An arginine in a loop just beyond a helix marks this site on the DUF4440 domain-containing protein from Granulicella, offering both a charged side chain and an accessible backbone. A nanobody (VHH) directed at the site is varied here, each variant being made from the best design so far, called the template. All structures and outcomes reflect a computational prediction of the interface, and none comes from an experiment.

Target sequence: MLSAADKREIVAVVHGFEDAWAKRDMDAFRAMLTEDCDWVNIVGMHWHGREEVTEMHRVLLEGRYKGVNVHTLSHEESEIAPGVALVVQKSQLDDFTTPDGHLVKGLQNMGIMVLVKRDGKWLIRASENSSIDPRASMKPPAQ

Starting nanobody: QVQLVESGGGLVQPGRSLRLSCAASGYSFKLFWFAWYRQAPGKQRELVASIDDLGSTDYADSVKGRFTISRDNGKNTVYLQMNSLKPEDTAVYYCNVWVGDYWGQGTQVTVSS

The predicted pose of the binder on its target:
């Protein structure tokens, strides 16, 4: 369904996001988004449009996630309509300390991105991220 | 980028009320999630109340029914109305923005006979 060239570009968007975080390069991040991008972050904040999404990531990376990088652990991409792709990805954050002093170790997330092809380039139209809850993988007591 | 200034603290007798204000500067006030924390001498800072960008609130058990958090997006201000104050509410109260890890300088509340 996706051409080899399309797959390469979509994968480049996934790693480009990771790289923009590492460099705190908000211009590069902004350039990856459609103007009307929707973003739902890990705690359920919903940001509307490229400018809002970019600004809130800047605030996040200068504050709560200062010095914290994101690492892609896996990604699966598929075309769901002509020029529309879905990426399901697993990621991990560096360890960080919450504002009240609690250490969070290796927070892992599952996320979905919807990408659209515009003028020959794949851009992020929507993103949602969910925390992976280790408690959900615990076996229930034998009953 | 975001500056927070708390005010409204003071010395009051038990059973009285105070209203704290947190004036925020910054571009994205309406998008932020805010919280009030407090820290009593010799204790860890604890969450008191929170309010999200849609106005949904949550409270520590110790203050439910007595304290109310609110926000005024037109004035870029978050409030904490504290009713039926008790000596155990004595603390420095801090305003916080979750996404940016921004804190104010704090305002002292002392509840004493």
């Amino acid at each position: 369904m996706l051409s080899a060239a399309d797959k390469r570009e979509i994968v480049a968007v996934v790693h480009g996001f990771e790289d923009a975080w590492a460099k705190r390069d908000m211009d590069a991040f902004r350039a990856m988004l459609t103007e009307d991008c929707d973003w739902v972050n890990i705690v359920g904040m919903h940001w509307h449009g490229r400018e809002e999404v970019t600004e809130m990531h800047r605030v996040l990376l200068e504050g709560r996630y200062k010095g914290v990088n994101v690492h892609t652990l896996s990604h699966e991409e598929s075309e769901i309509a002509p020029g529309v792709a879905l990426v399901v990805q697993k990621s991990q954050l560096d360890d960080f300390t919450t504002p009240d002093g609690h250490l969070v170790k290796g927070l892992q997330n599952m996320g979905i991105m919807v990408l659209v092809k515009r003028d020959g380039k794949w851009l992020i139209r929507a993103s949602e991220n969910s925390s992976i809850d280790p408690r959900a993988s615990m076996k229930p007591p034998a009953q | 980028q975001v500056q927070l200034v708390e005010s409204g603290g003071g010395l009051v007798q038990p059973g009285r009320s105070l209203r704290l204000s947190c004036a925020a500067s910054g571009y994205s006030f309406k998008l932020f999630w805010f919280a009030w924390y407090r820290q009593a001498p010799g204790k860890q800072r604890e969450l008191v109340a929170s309010i999200d960008d849609l106005g949904s609130t949550d409270y520590a058990d110790s203050v439910k029914g007595r304290f109310t958090i609110s926000r005024d997006n037109g004035k870029n201000t978050v409030y904490l109305q504290m009713n039926s104050l008790k000596p155990e509410d004595t603390a420095v109260y801090y305003c916080n923005v979750w996404v940016g890890d921004y804190w104010g300088q704090g305002t002292q509340v002392t509840v004493s006979s």

Numbering is sequential along each chain and follows no antibody scheme. In the starting binder's CDR1, Leu31 lies against target Glu52 and Met56, Phe32 against Met56, and Trp33 against Val43 and Met45. In CDR3, Trp98 and Val99 cover nearby hydrophobic residues and hydrogen-bond through their backbones to that arginine, target Arg64.

The first variant has phenylalanine in place of Tyr27, aspartate in place of Leu31 and arginine in place of Gly100, and is far inferior by the score. It cannot be placed reliably on the target. Aspartate would bring a negative charge close to target Glu52 and give up leucine's packing with Met56, a plausible cost that cannot be separated from the other mutations.

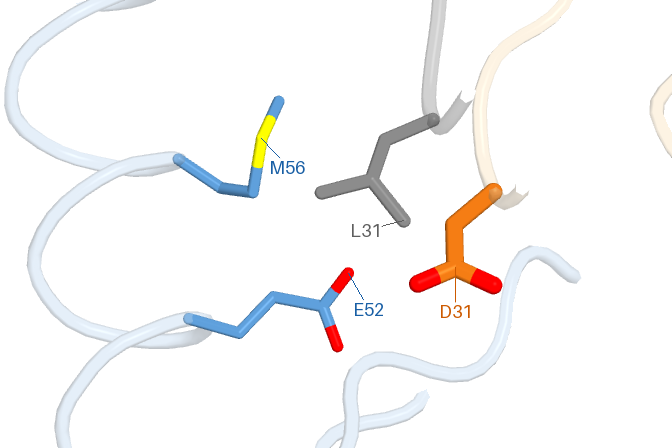
Aspartate (orange) in place of Leu31 (gray), with target Glu52 and Met56 (blue). In every panel, a dashed line is a polar contact in that particular model; the description keeps to bonds found in a majority of the models.

With lysine in place of Tyr27, the modelled interface improves. The tyrosine only grazes target Glu55, whereas the lysine rests against it, and a flexible, positive side chain probably suits this acidic spot. Elsewhere, binder Trp98 exchanges target Met45 for Tyr65 and Pro99, and binder Val99 leaves Met45 and Met56. This variant becomes the template.

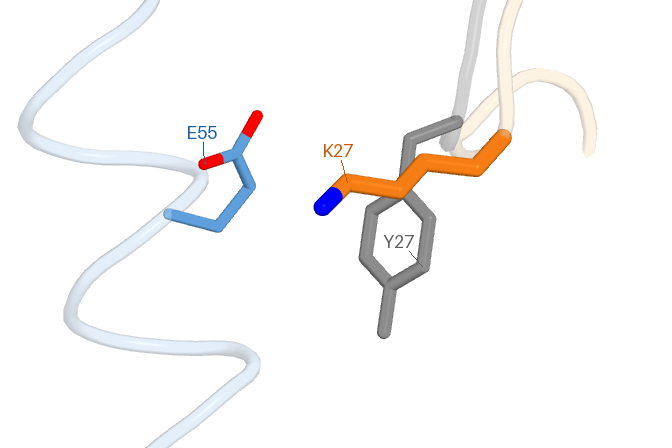
Lysine in place of Tyr27, with target Glu55.

Serine in place of Leu31, isoleucine in place of Phe32 and threonine in place of Tyr102 are together predicted to be strongly deleterious. The original residues cover Glu52, Met56 and Val59 on the target helix, and the variant has no dependable pose. Shrinking all three may leave too little surface to seat the binder.

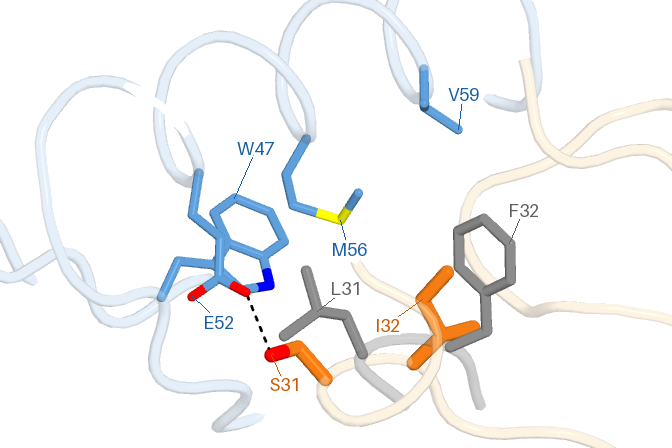
Serine in place of Leu31 and isoleucine in place of Phe32, with target Glu52, Met56 and Val59.

The combination of lysine in place of Leu54, phenylalanine in place of Val99 and isoleucine in place of Gly100 is computed to be favorable. Binder Val99 packs with target Val59 and Leu60 and shares a backbone hydrogen bond with Arg64, while the glycine makes little contact. In the variant, Ile100 takes over the valine's role, and Phe99 lies among target Ile42, Val43, Met45, Leu60 and Arg64. Binder position 54 has no lasting contact before or after, so fuller hydrophobic coverage by CDR3 is the likely explanation, although no mutation is isolated. All three join Lys27 in the new template.

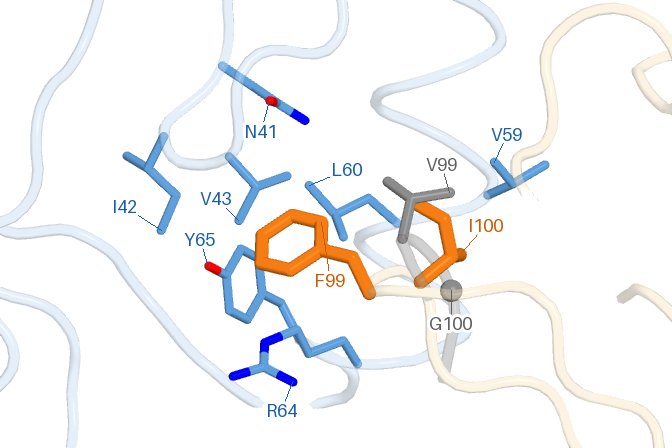
Phenylalanine in place of Val99 and isoleucine in place of Gly100, with target Ile42, Val43, Val59, Leu60 and Arg64, the old binder superimposed on the new pose.

With leucine in place of Lys27, leucine in place of Trp33 and isoleucine in place of Trp98, the modelled interface deteriorates sharply. Leu27 merely brushes target Glu55, Leu33 retains little of the tryptophan's contact with Gly44 and Met45, and Ile98 loses Val43. New backbone hydrogen bonds from CDR1 to target Glu55 and Arg58 apparently do not compensate.

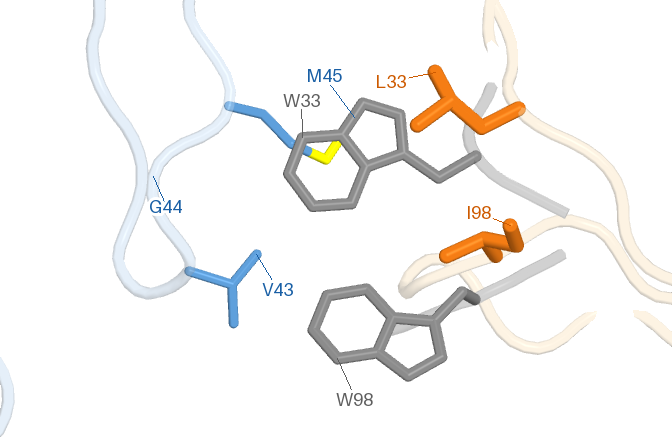
Leucine in place of Trp33 and isoleucine in place of Trp98, with target Val43, Gly44 and Met45.

Tryptophan in place of Ile100 is markedly inferior by the score. The ring keeps target Val59 and Leu60 and adds Met45, Trp47 and Met56, but the residue loses its backbone bond to Arg64, which bonds to the backbone of binder Phe99 instead. The bulk probably displaces the loop, so touching more of the target brings no advantage.

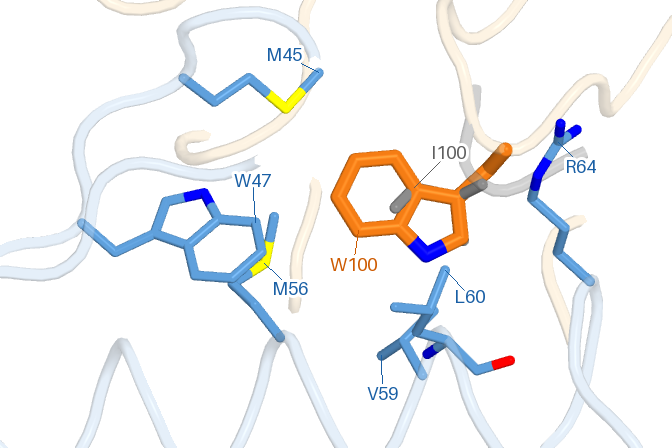
Tryptophan in place of Ile100, with target Met45, Trp47, Met56, Val59, Leu60 and Arg64.

A variant with tyrosine in place of Trp98, histidine in place of Phe99 and methionine in place of Tyr102 is computed to be unfavorable. Tyr98 preserves contact with target Val43, but the more polar His99 gives up Ile42, Met45 and Leu60. Met102 loses the tyrosine's packing and its hydrogen bond to the target Val59 backbone, and binder Ile100 loses its bond to Arg64. Any of these losses could contribute.

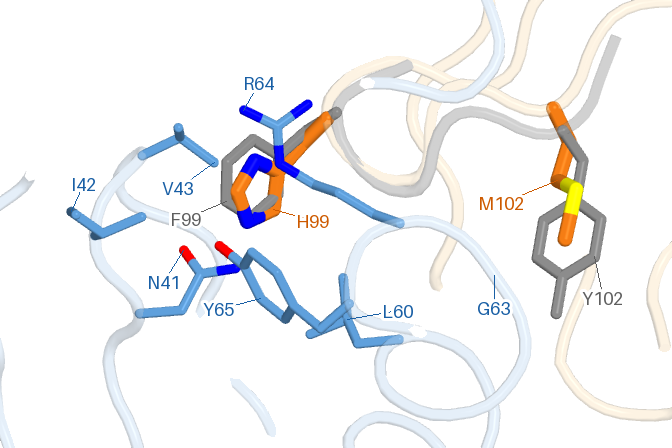
Histidine in place of Phe99 and methionine in place of Tyr102, with target Ile42, Val43, Leu60, Gly63 and Arg64.

Alanine in place of Leu31, proline in place of Phe32 and tyrosine in place of Asp101 are jointly predicted to be highly deleterious. No trustworthy pose emerges. In the template, the first two positions cover target Met56 and the aspartate forms a salt bridge with Arg64, so both packing and charge pairing are presumably lost.

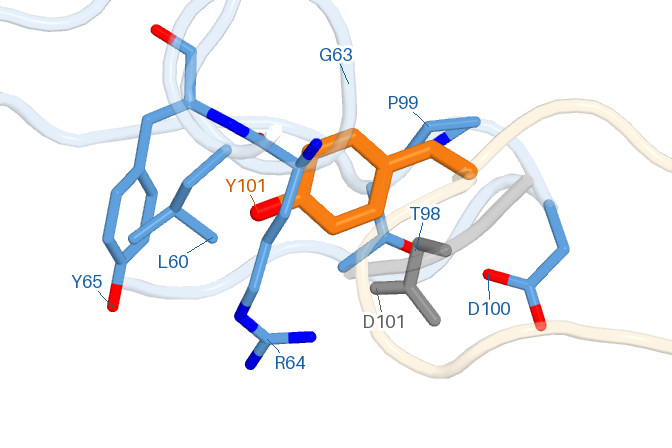
Tyrosine in place of Asp101, with target Arg64, Tyr65 and Pro99, the variant superimposed on the template's pose.

Given glutamate in place of Leu31, tryptophan in place of Phe99 and arginine in place of Asp101, the design is far inferior by the score. Its position on the target is uncertain. Judging from the template, the glutamate would face target Glu52 and the arginine target Arg64, both like-charge pairings, while tryptophan might crowd the space beside Val43 and Leu60.

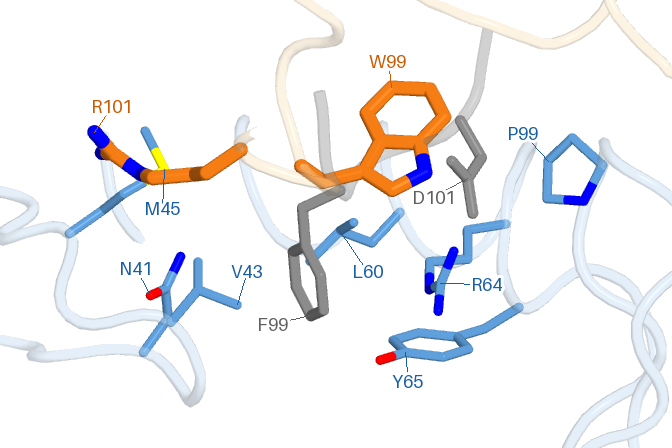
Tryptophan in place of Phe99 and arginine in place of Asp101, with target Val43, Met45, Leu60, Arg64 and Pro99.

Lysine in place of Ser28, lysine in place of Phe99 and arginine in place of Tyr102 are computed to be very unfavorable as a set. The serine's hydrogen bond to target Glu55 disappears, and Lys99 keeps only Val43 of the phenylalanine's partners. Binder Arg102 gains a salt bridge with target Glu62, which seems insufficient to offset the lost packing.

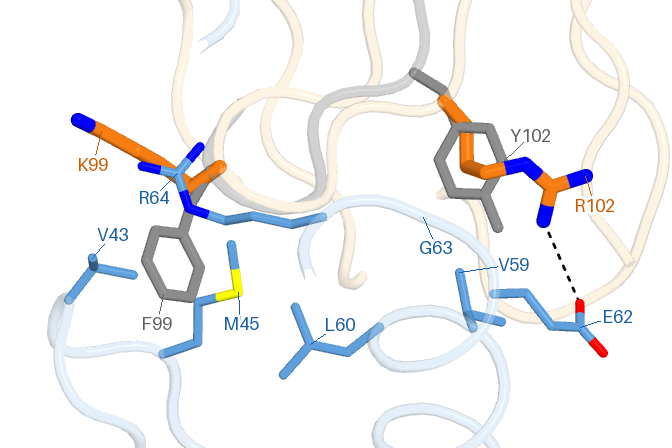
Lysine in place of Phe99 and arginine in place of Tyr102, with target Val43, Val59, Leu60 and Glu62.

With phenylalanine in place of Trp33, the modelled interface deteriorates. The smaller ring still meets target Met45 but no longer covers Gly44. Glycine leaves the strand's backbone exposed, and the broad indole probably fits that flat surface better.

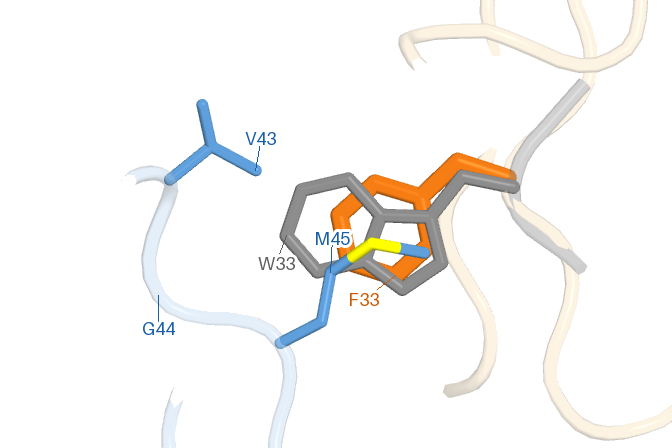
Phenylalanine in place of Trp33, with target Val43, Gly44 and Met45.

Glutamate in place of Asp101 is predicted to be deleterious. The salt bridge to target Arg64 and the contact with target Pro99 persist, but the longer side chain brings its charge near target Asp100. Binder Ile100 also loses its backbone bond to Arg64, suggesting that the acid's reach matters as well as its charge.

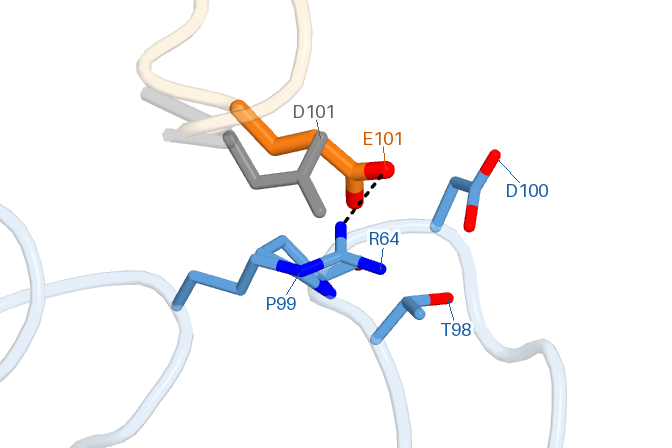
Glutamate in place of Asp101, with target Arg64, Pro99 and Asp100.

Asparagine in place of Ile100 is much inferior by the score. The backbone bond to target Arg64 and the contact with Val59 survive, but Leu60 is no longer reached. A short polar side chain appears poorly matched to this hydrophobic pair, even with the backbone bond intact.

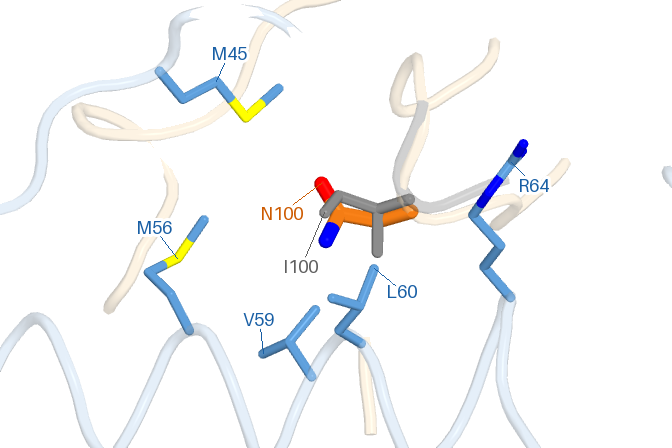
Asparagine in place of Ile100, with target Val59, Leu60 and Arg64.

Glutamine in place of Ile100 is predicted to be neutral. It retains target Val59, Leu60 and the Arg64 backbone bond, and also reaches Met45. Being one methylene longer than asparagine may let it supply the packing despite its polar tip. The template keeps isoleucine.

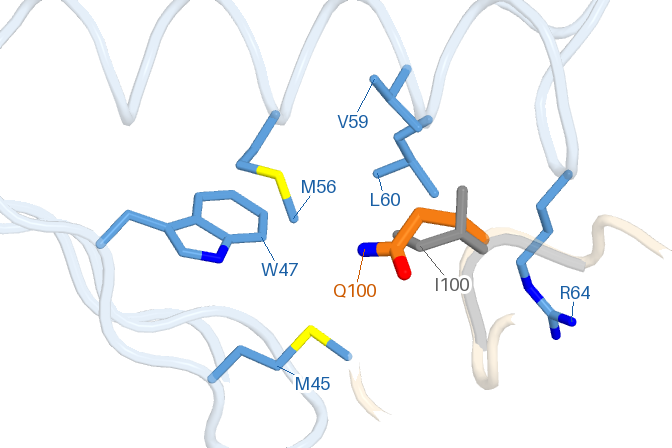
Glutamine in place of Ile100, with target Met45, Val59, Leu60 and Arg64.

With threonine in place of Ile100, the modelled interface deteriorates greatly. Threonine is branched like isoleucine but only skims target Val59 and Leu60, and the backbone bond to Arg64 is lost. Binder Phe32 also parts from Val59. Insufficient nonpolar reach is again the likely cause.

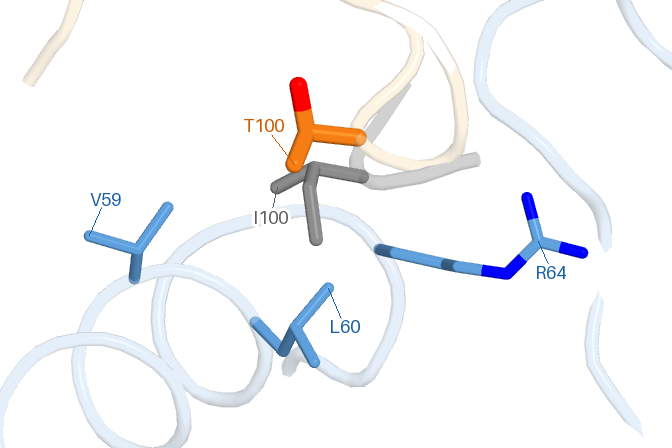
Threonine in place of Ile100, with target Val59, Leu60 and Arg64.

Threonine in place of Ser28, leucine in place of Phe32 and leucine in place of Ile100 are together computed to be unfavorable. Thr28 trades a hydrogen bond with target Glu55 for packing against Glu55 and Met56. Both leucines lose target Val59, and binder Phe99 loses Leu60. The Arg64 backbone bond remains, so these conservative changes may simply fit the helix less closely.

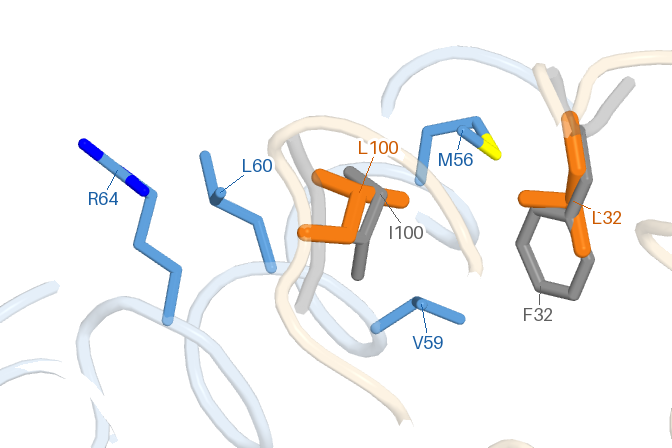
Leucine in place of both Ile100 and Phe32, with target Met56, Val59, Leu60 and Arg64.

A variant carrying valine in place of Leu31, leucine in place of Phe32 and valine in place of Phe99 is predicted to be severely deleterious. It has no well-defined pose from which to read contacts. All three positions stay hydrophobic, which suggests that size and shape also matter for covering target Met56 and the patch around Val43.

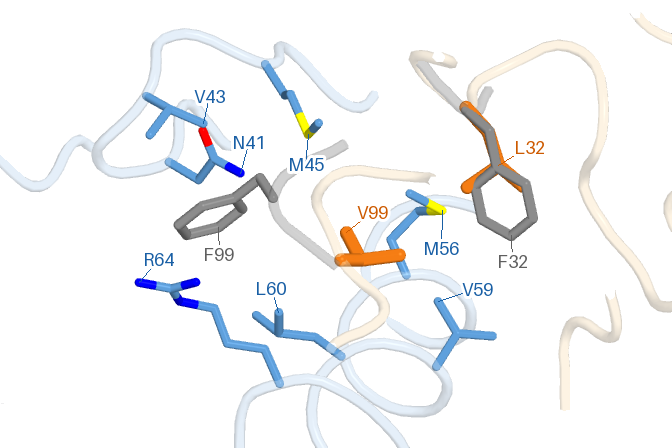
Valine in place of Phe99 and leucine in place of Phe32, with target Val43, Met45, Met56, Val59 and Leu60, the variant superimposed on the template's pose.

The best design overall has lysine in place of Tyr27, lysine in place of Leu54, phenylalanine in place of Val99 and isoleucine in place of Gly100. It is far superior to the start by the score, and its interface is predicted with moderate confidence.

Final nanobody: QVQLVESGGGLVQPGRSLRLSCAASGKSFKLFWFAWYRQAPGKQRELVASIDDKGSTDYADSVKGRFTISRDNGKNTVYLQMNSLKPEDTAVYYCNVWFIDYWGQGTQVTVSS

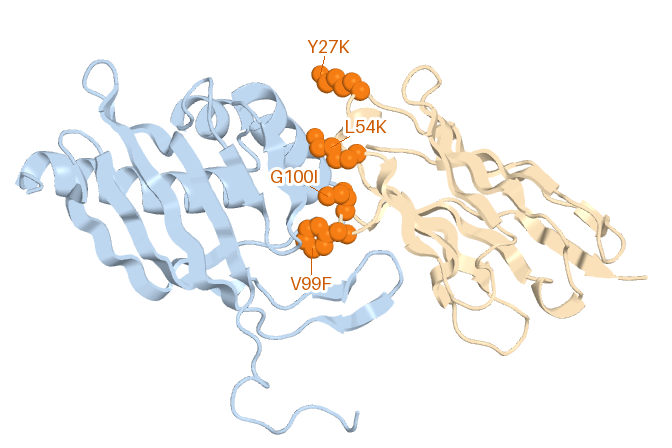
The final complex, with the target pale blue, the binder pale orange and side chains that differ from the start as orange spheres.

Against this target, the predictions favor a CDR3 that covers the hydrophobic surface spanning Val43, Met45, Val59 and Leu60 while pairing with the Arg64 backbone. On the binder, this means phenylalanine at 99, though it is changed only alongside other positions, and a medium-sized residue at 100 that reaches both Val59 and Leu60, either isoleucine or glutamine. Aspartate is preferred to glutamate at 101 for the salt bridge, and tyrosine at 102 meets the end of the target helix. In CDR1, they favor lysine at 27 beside target Glu55 and tryptophan at 33 over Gly44 and Met45. Binder Leu31 and Phe32 appear worth keeping against Met56: every variant altering Leu31 lacks a reliable pose, although each carries other mutations. The predictions disfavor short polar residues or tryptophan at 100, smaller replacements for the interface aromatics, and, more tentatively, like charges near target Glu52, Arg64 or Asp100.